Biochemist: The target is a bacterial toxin: MKQIRFNQDKNKKLKLTRGISFDEIAEIIKKVKTTTIEHPNKERYPKQRILLAKIRNHIYAVPFVEEVEYIFLKTIYPSEKYTKKLLKVK

The starting nanobody, numbered sequentially along its chain, is: QVQLVESGGGLVQAGGSLRLSCAASESFFSLEDMGWFRQAPGPEREFVATIELERGFPYYRNSVKGRFTISRDNAKNTVYLQMNNMKPEDTAVYYCAADRPNDYTPSLSDLYWGQGTQVTVSS

Predicted starting complex, target first:
Amino acid sequence: MKQIRFNQDKNKKLKLTRGISFDEIAEIIKKVKTTTIEHPNKERYPKQRILLAKIRNHIYAVPFVEEVEYIFLKTIYPSEKYTKKLLKVK
Amino acid sequence: QVQLVESGGGLVQAGGSLRLSCAASESFFSLEDMGWFRQAPGPEREFVATIELERGFPYYRNSVKGRFTISRDNAKNTVYLQMNNMKPEDTAVYYCAADRPNDYTPSLSDLYWGQGTQVTVSS
Repeated sequence: MKQIRFNQDKNKKLKLTRGISFDEIAEIIKKVKTTTIEHPNKERYPKQRILLAKIRNHIYAVPFVEEVEYIFLKTIYPSEKYTKKLLKVK
Repeated sequence: QVQLVESGGGLVQAGGSLRLSCAASESFFSLEDMGWFRQAPGPEREFVATIELERGFPYYRNSVKGRFTISRDNAKNTVYLQMNNMKPEDTAVYYCAADRPNDYTPSLSDLYWGQGTQVTVSS
């Protein structure tokens, strides 16, 4: 399993203003296999892929860059598309 | 600096509803997250709900999820917090808050804050 890295200042902001953190994402990645998809905006983010993580009945999208020894998490935002698709929310 | 003007607080019976508004002095284009924190008697303000203004993604404290709804009106540079099924523990001063893209925000003091509006839920 590759090492998980992220910007500590961004993690503080996510906790502060969004109530969600990379620490939570790292714990999910360690416990379960997560789905990975292509980034929908490859023109702006050509090196990024997206982890889909379930947190409290919602799917969150986590853009990341993969390096040889680690993955680097960029941000966290909710995905209504994948919440409906993967959790059968009507 | 960004100025935030709150309105809509007041007294409500348990189970009732209130709607808070916060108008920003700047276009939402210059802001990243905007929303609400609250402070009950006690030491710290707590996160309630925010919206990421670029894409409209909402984020909620677990204890309010399903009861509170955050929304925005881009034309008025205003966010709204619809608070339904209110409980006595929701009693607090509610503060509007915002930050900018690329701001260094390691703590609550780094956010832009409104002056606060009192919300009281009687049992």

Structural biologist: Every structure and binding outcome here is predicted, not measured.

Biochemist: Binder Glu52, in CDR2, grazes toxin Arg18 and Tyr77, while Asp99, in CDR3, forms a salt bridge with toxin Lys13. Do E52W and D99L undermine what the starting design does well?

Structural biologist: No, they build on it, with a large predicted gain, and this mutant becomes the current lead. Trp52 lies against toxin Arg18 and Leu99 against Lys13. Both target side chains have long carbon stems that may suit nonpolar partners, though neither edit can take sole credit.

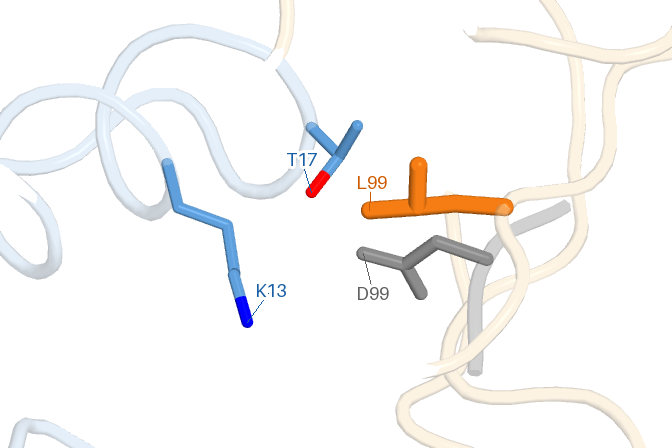
D99L beside toxin Lys13 and Thr17, with the old side chain gray, the new one orange and target residues blue. Each close-up shows one of several predicted models, with close polar atoms joined by dashes; only those that persist from model to model count as bonds in the text.

Biochemist: In CDR3, Thr105 hydrogen-bonds to toxin Asp9 and touches Lys12. Is T105N harmful or helpful?

Structural biologist: Neither, the predictions suggest, so Thr105 stays. Asn105 makes no lasting contact, but binder Ser109 gains a hydrogen bond to toxin Lys13, and such shifts may compensate.

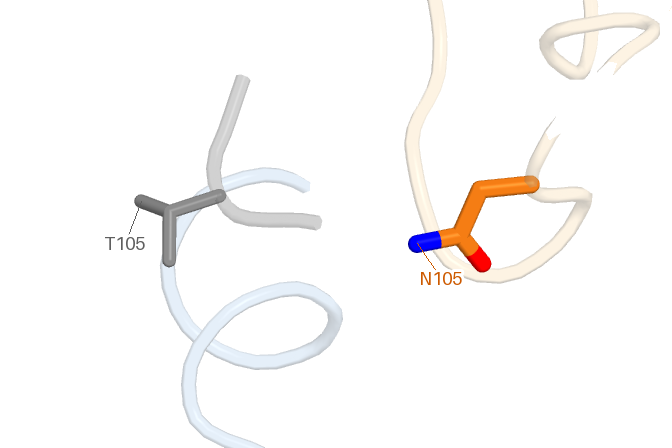
T105N, with the old binder overlaid on the new pose and no target residue close enough to draw.

Biochemist: Pro58 in CDR2 brushes toxin Pro78, and Ser107 in CDR3 brushes Leu16. Would you keep or drop P58I with S107I?

Structural biologist: Drop it; predicted binding suffers badly. Ile58 finds no steady partner and Ile107 only skims toxin Asn7. Binder Asn62 also loses its hydrogen bond to toxin Arg56, so the branched side chains may unsettle the loops while burying little.

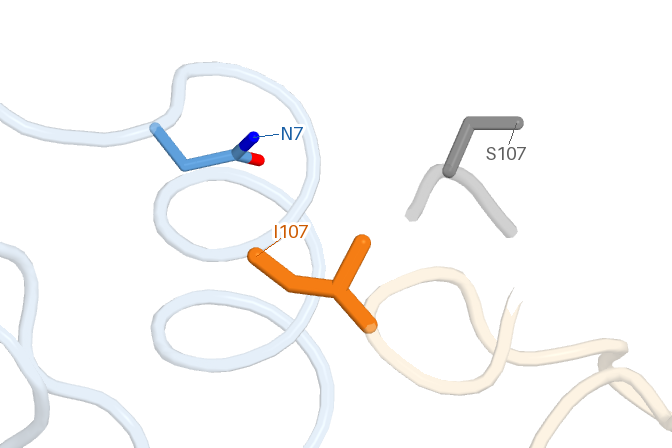
S107I near toxin Asn7, with the old binder overlaid on the new pose.

Biochemist: Asp33 in CDR1 hydrogen-bonds to toxin Thr17 and pairs with Arg18. Tyr59 in CDR2 nestles among toxin Arg18, Ile20, Tyr77 and Pro78, hydrogen-bonding to Ile76's backbone. Gain, loss or no change from D33S with Y59E?

Structural biologist: A predicted loss, in a different pose. Ser33 lets go, while Glu59 pairs with toxin Arg56 and hydrogen-bonds to Tyr60. These bonds apparently cannot replace the original ones.

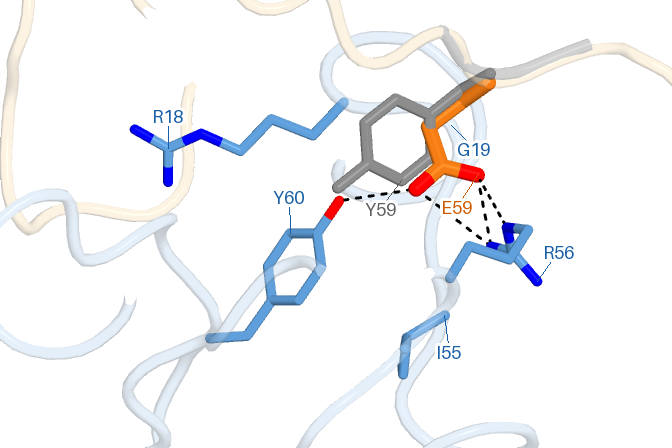
Y59E with toxin Arg18, Gly19, Ile55, Arg56 and Tyr60, the old binder overlaid on the new pose.

Biochemist: Thr50 in CDR2 touches toxin Thr17 and hydrogen-bonds to its backbone, while Ser107 lies at the edge of toxin Leu16. Weaker or stronger with T50Q and S107R?

Structural biologist: Far weaker in the prediction, which settles on no reliable pose. Glutamine may be too long for that close hydrogen bond, or arginine may be unwelcome near a lysine-rich helix.

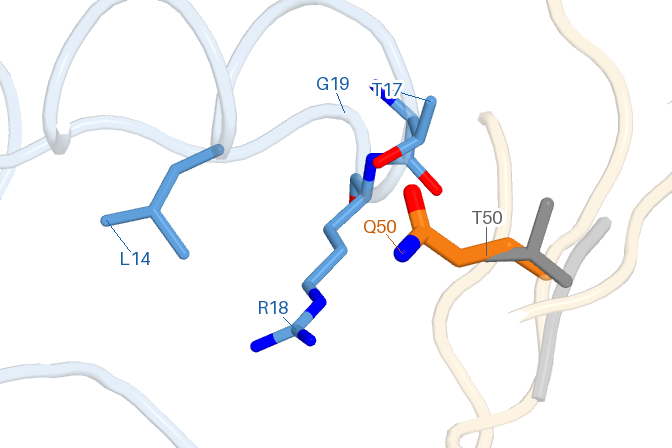
T50Q overlaid on the earlier pose, with toxin Leu14, Thr17, Arg18 and Gly19.

Biochemist: Pro106 in CDR3 rests against toxin Lys13 and Leu16. Does P106V sacrifice binding strength?

Structural biologist: No, predicted strength improves, and this is now the current lead. Val106 meets toxin Lys12, while binder Thr105 trades its bond to toxin Asp9 for contact with Lys13. Valine may let the loop settle along the helix while remaining nonpolar.

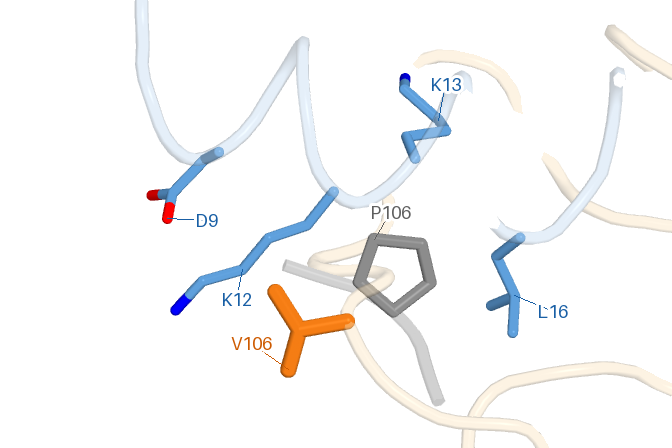
P106V with toxin Asp9, Lys12, Lys13 and Leu16.

Biochemist: Thr50 holds toxin Thr17's backbone, and Tyr59 holds Ile76's, now also hydrogen-bonding to Arg18. Do T50N and Y59Q undermine the current lead?

Structural biologist: Yes, severely by prediction, and no convincing pose emerges. Both amides can hydrogen-bond, but probably cannot reproduce threonine's geometry and tyrosine's broad ring.

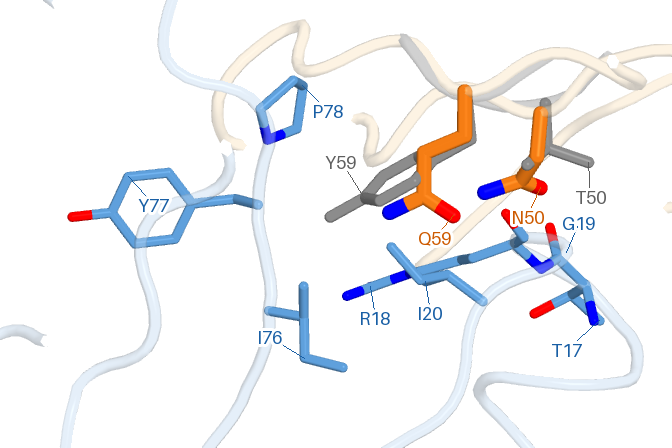
Y59Q and T50N overlaid on the earlier pose, with toxin Thr17, Arg18, Gly19, Ile20, Ile76, Tyr77 and Pro78.

Biochemist: Phe57 in CDR2 leans on toxin Tyr77 and Pro78, and Thr105 on Lys13. Is F57I with T105D harmful or helpful?

Structural biologist: Harmful, the predictions suggest. Ile57 keeps both partners, though without a ring. Asp105 forms a salt bridge with toxin Lys12 but sits near Asp9, where repulsion could offset it. Either edit might be responsible.

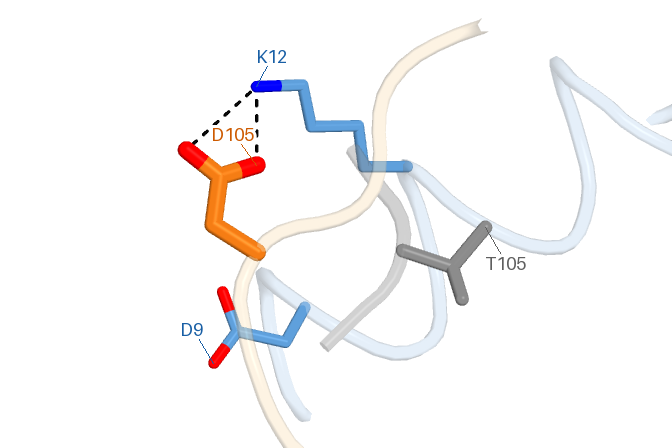
T105D with toxin Asp9 and Lys12, the old binder overlaid on the new pose.

Biochemist: Asp33 grips toxin Thr17 and Arg18, and Tyr59 spans from Arg18 to Pro78. Keep or drop D33N with Y59T?

Structural biologist: Drop it; expected binding falls sharply, with no dependable pose. Asparagine lacks the charge for a salt bridge, and threonine is probably too short to replace tyrosine.

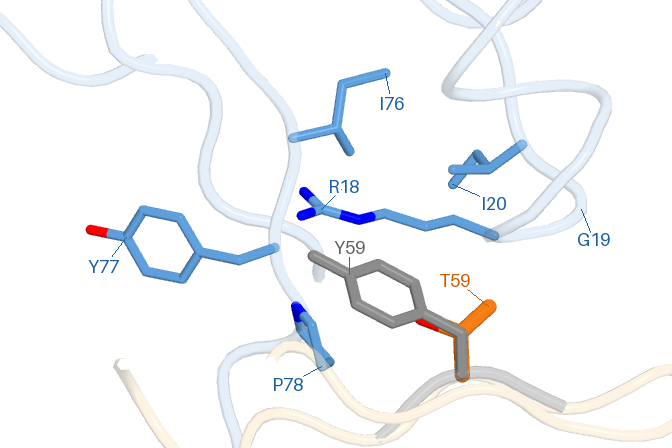
Y59T overlaid on the earlier pose, with toxin Arg18, Gly19, Ile20, Ile76, Tyr77 and Pro78.

Biochemist: Leu99 contacts toxin Lys13 and Thr17, and Val106 contacts Lys12. Gain, loss or no change from L99W with V106E?

Structural biologist: A large predicted loss. Glu106 forms a salt bridge with toxin Lys12, but Trp99 retains only Thr17, and binder Asp33 loses its hydrogen bond to that threonine. The larger ring may crowd this spot, although the glutamate could also contribute.

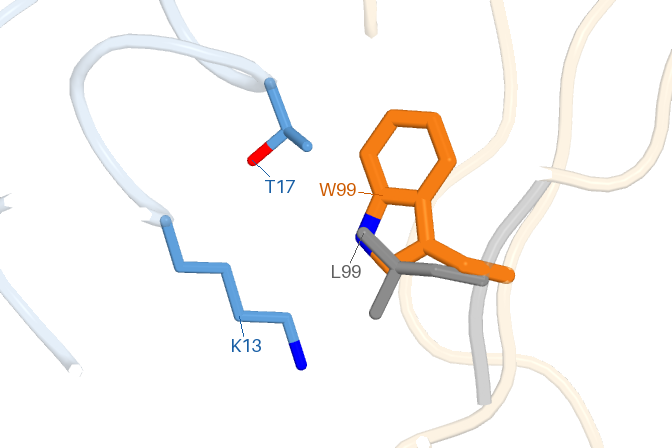
L99W with toxin Lys13 and Thr17.

Biochemist: Asp33 bonds to toxin Thr17 and Arg18, while Pro101 in CDR3 just reaches Lys13. Weaker or stronger with D33M and P101S?

Structural biologist: Much weaker, as modelled, and the pose is uncertain. Methionine cannot replace aspartate's polar bonds, and losing proline may loosen the loop.

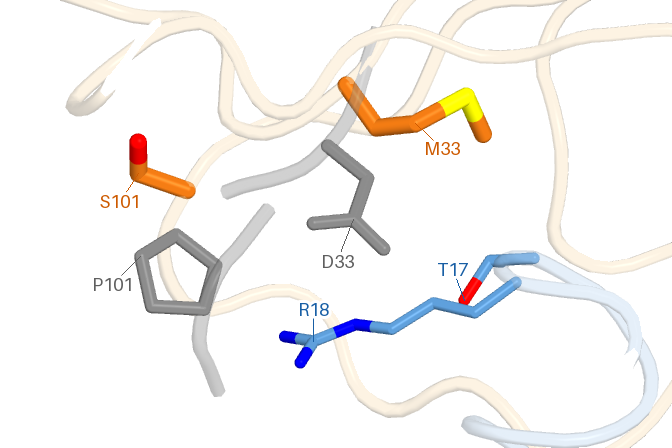
D33M and P101S, with toxin Thr17 and Arg18.

Biochemist: Phe29 in CDR1 has no stable target contact, and Tyr104 in CDR3 rests on toxin Asp9. Do F29S and Y104G sacrifice binding strength?

Structural biologist: No, computed strength improves, making this the current lead. Ser29 stays clear of the toxin and Gly104 hardly reaches Asp9. However, binder Thr105 regains its hydrogen bond to Asp9, and Val106 meets toxin Leu16. Glycine may let the loop fit better, but its effect cannot be separated from serine's.

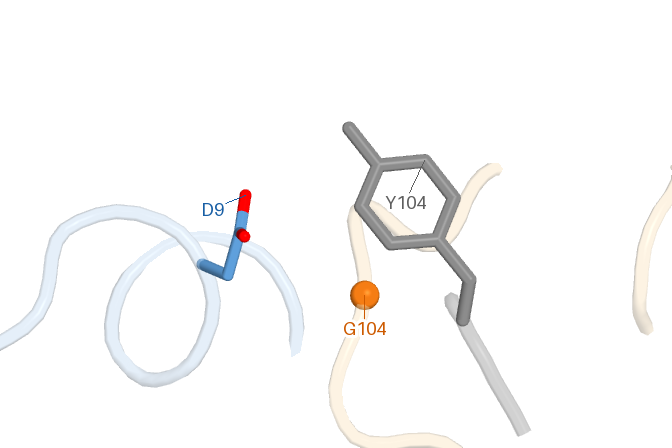
Y104G beside toxin Asp9.

Biochemist: Tyr59 still contacts toxin Arg18, Ile20, Tyr77, Pro78 and the Ile76 backbone. Does Y59H alone undermine the current lead?

Structural biologist: Yes, predicted binding drops steeply, and no trustworthy pose remains. Here the blame falls on one position. Histidine is aromatic, but probably too short and polar to cover this patch and reach the backbone.

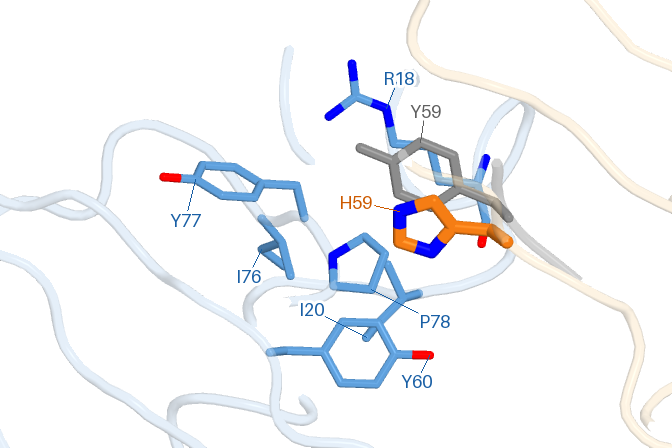
Y59H with toxin Arg18, Ile20, Tyr60, Ile76, Tyr77 and Pro78.

Biochemist: Phe57 sits against toxin Tyr77 and Pro78. Is F57N harmful or helpful?

Structural biologist: Harmful, by prediction. Asn57 touches the same pair, and binder Trp52 and Arg55 now reach toxin Tyr77 too. As with isoleucine, keeping the partners seems insufficient; a flat aromatic face probably suits those two rings better.

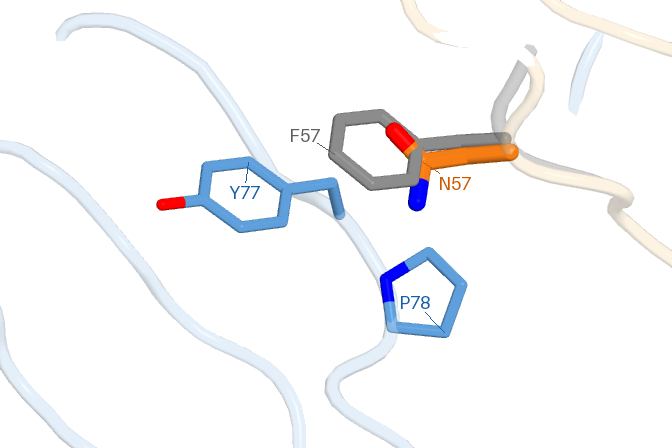
F57N with toxin Tyr77 and Pro78.

Biochemist: Trp52 lies along toxin Arg18, and Ser107 skirts Leu16. Keep or drop W52D with S107G?

Structural biologist: Drop it; modelled binding suffers greatly, although Asp52 adds a salt bridge to toxin Arg18. Gly107 remains marginal, and binder Tyr59 loses toxin Ile20. That arginine already has acidic partners and may benefit more from a covering ring, though glycine could also destabilize CDR3.

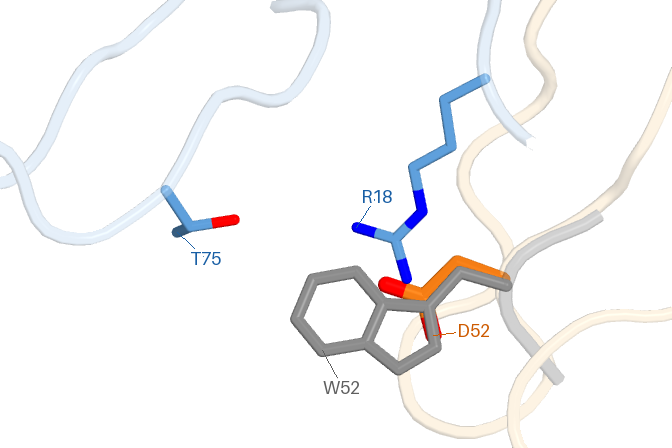
W52D with toxin Arg18 and Thr75.

Biochemist: Tyr59 occupies its patch by toxin Ile76, and Gly104 is just within reach of Asp9. Gain, loss or no change from Y59P with G104S?

Structural biologist: A large predicted loss, without a credible pose. Proline offers neither tyrosine's aromatic face nor its hydroxyl, which could be explanation enough; serine's role is unclear.

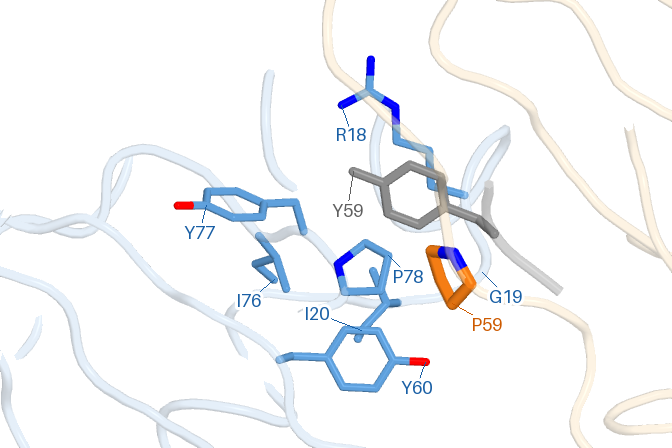
Y59P overlaid on the earlier pose, with toxin Arg18, Gly19, Ile20, Tyr60, Ile76, Tyr77 and Pro78.

Biochemist: Which design is best overall?

Structural biologist: The one carrying F29S, E52W, D99L, Y104G and P106V, with a confidently modelled interface and far better predicted binding than the start: QVQLVESGGGLVQAGGSLRLSCAASESFSSLEDMGWFRQAPGPEREFVATIWLERGFPYYRNSVKGRFTISRDNAKNTVYLQMNNMKPEDTAVYYCAALRPNDGTVSLSDLYWGQGTQVTVSS

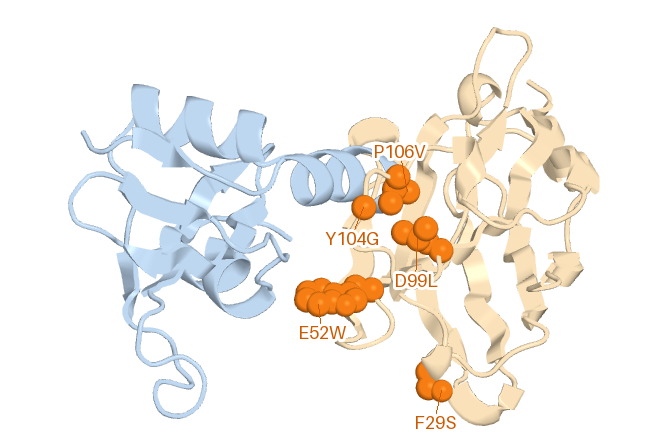
The final complex, with the target pale blue, the binder pale orange and side chains changed from the start as orange spheres.

Biochemist: What does this target want from a binder?

Structural biologist: The predictions favor surrounding toxin Thr17 and Arg18 with the binder's acidic Glu32 and Asp33, small hydrogen-bonding Thr50, and aromatic Phe47 and Trp52, though those positions are never varied singly. The clearest preferences are tyrosine at binder position 59, reaching toxin Ile76's backbone, and phenylalanine at 57, against toxin Tyr77 and Pro78. Along toxin Lys13 and Leu16, they favor moderate nonpolar side chains such as binder Leu99 and Val106, in a loop with glycine at 104.

They argue against replacing Tyr59 or Phe57 and, less cleanly, against neutralizing Asp33, lengthening Thr50 or enlarging Leu99. Above all, avoid trading a close fit for a salt bridge: every mutant whose new acidic residue makes one is predicted to bind less well.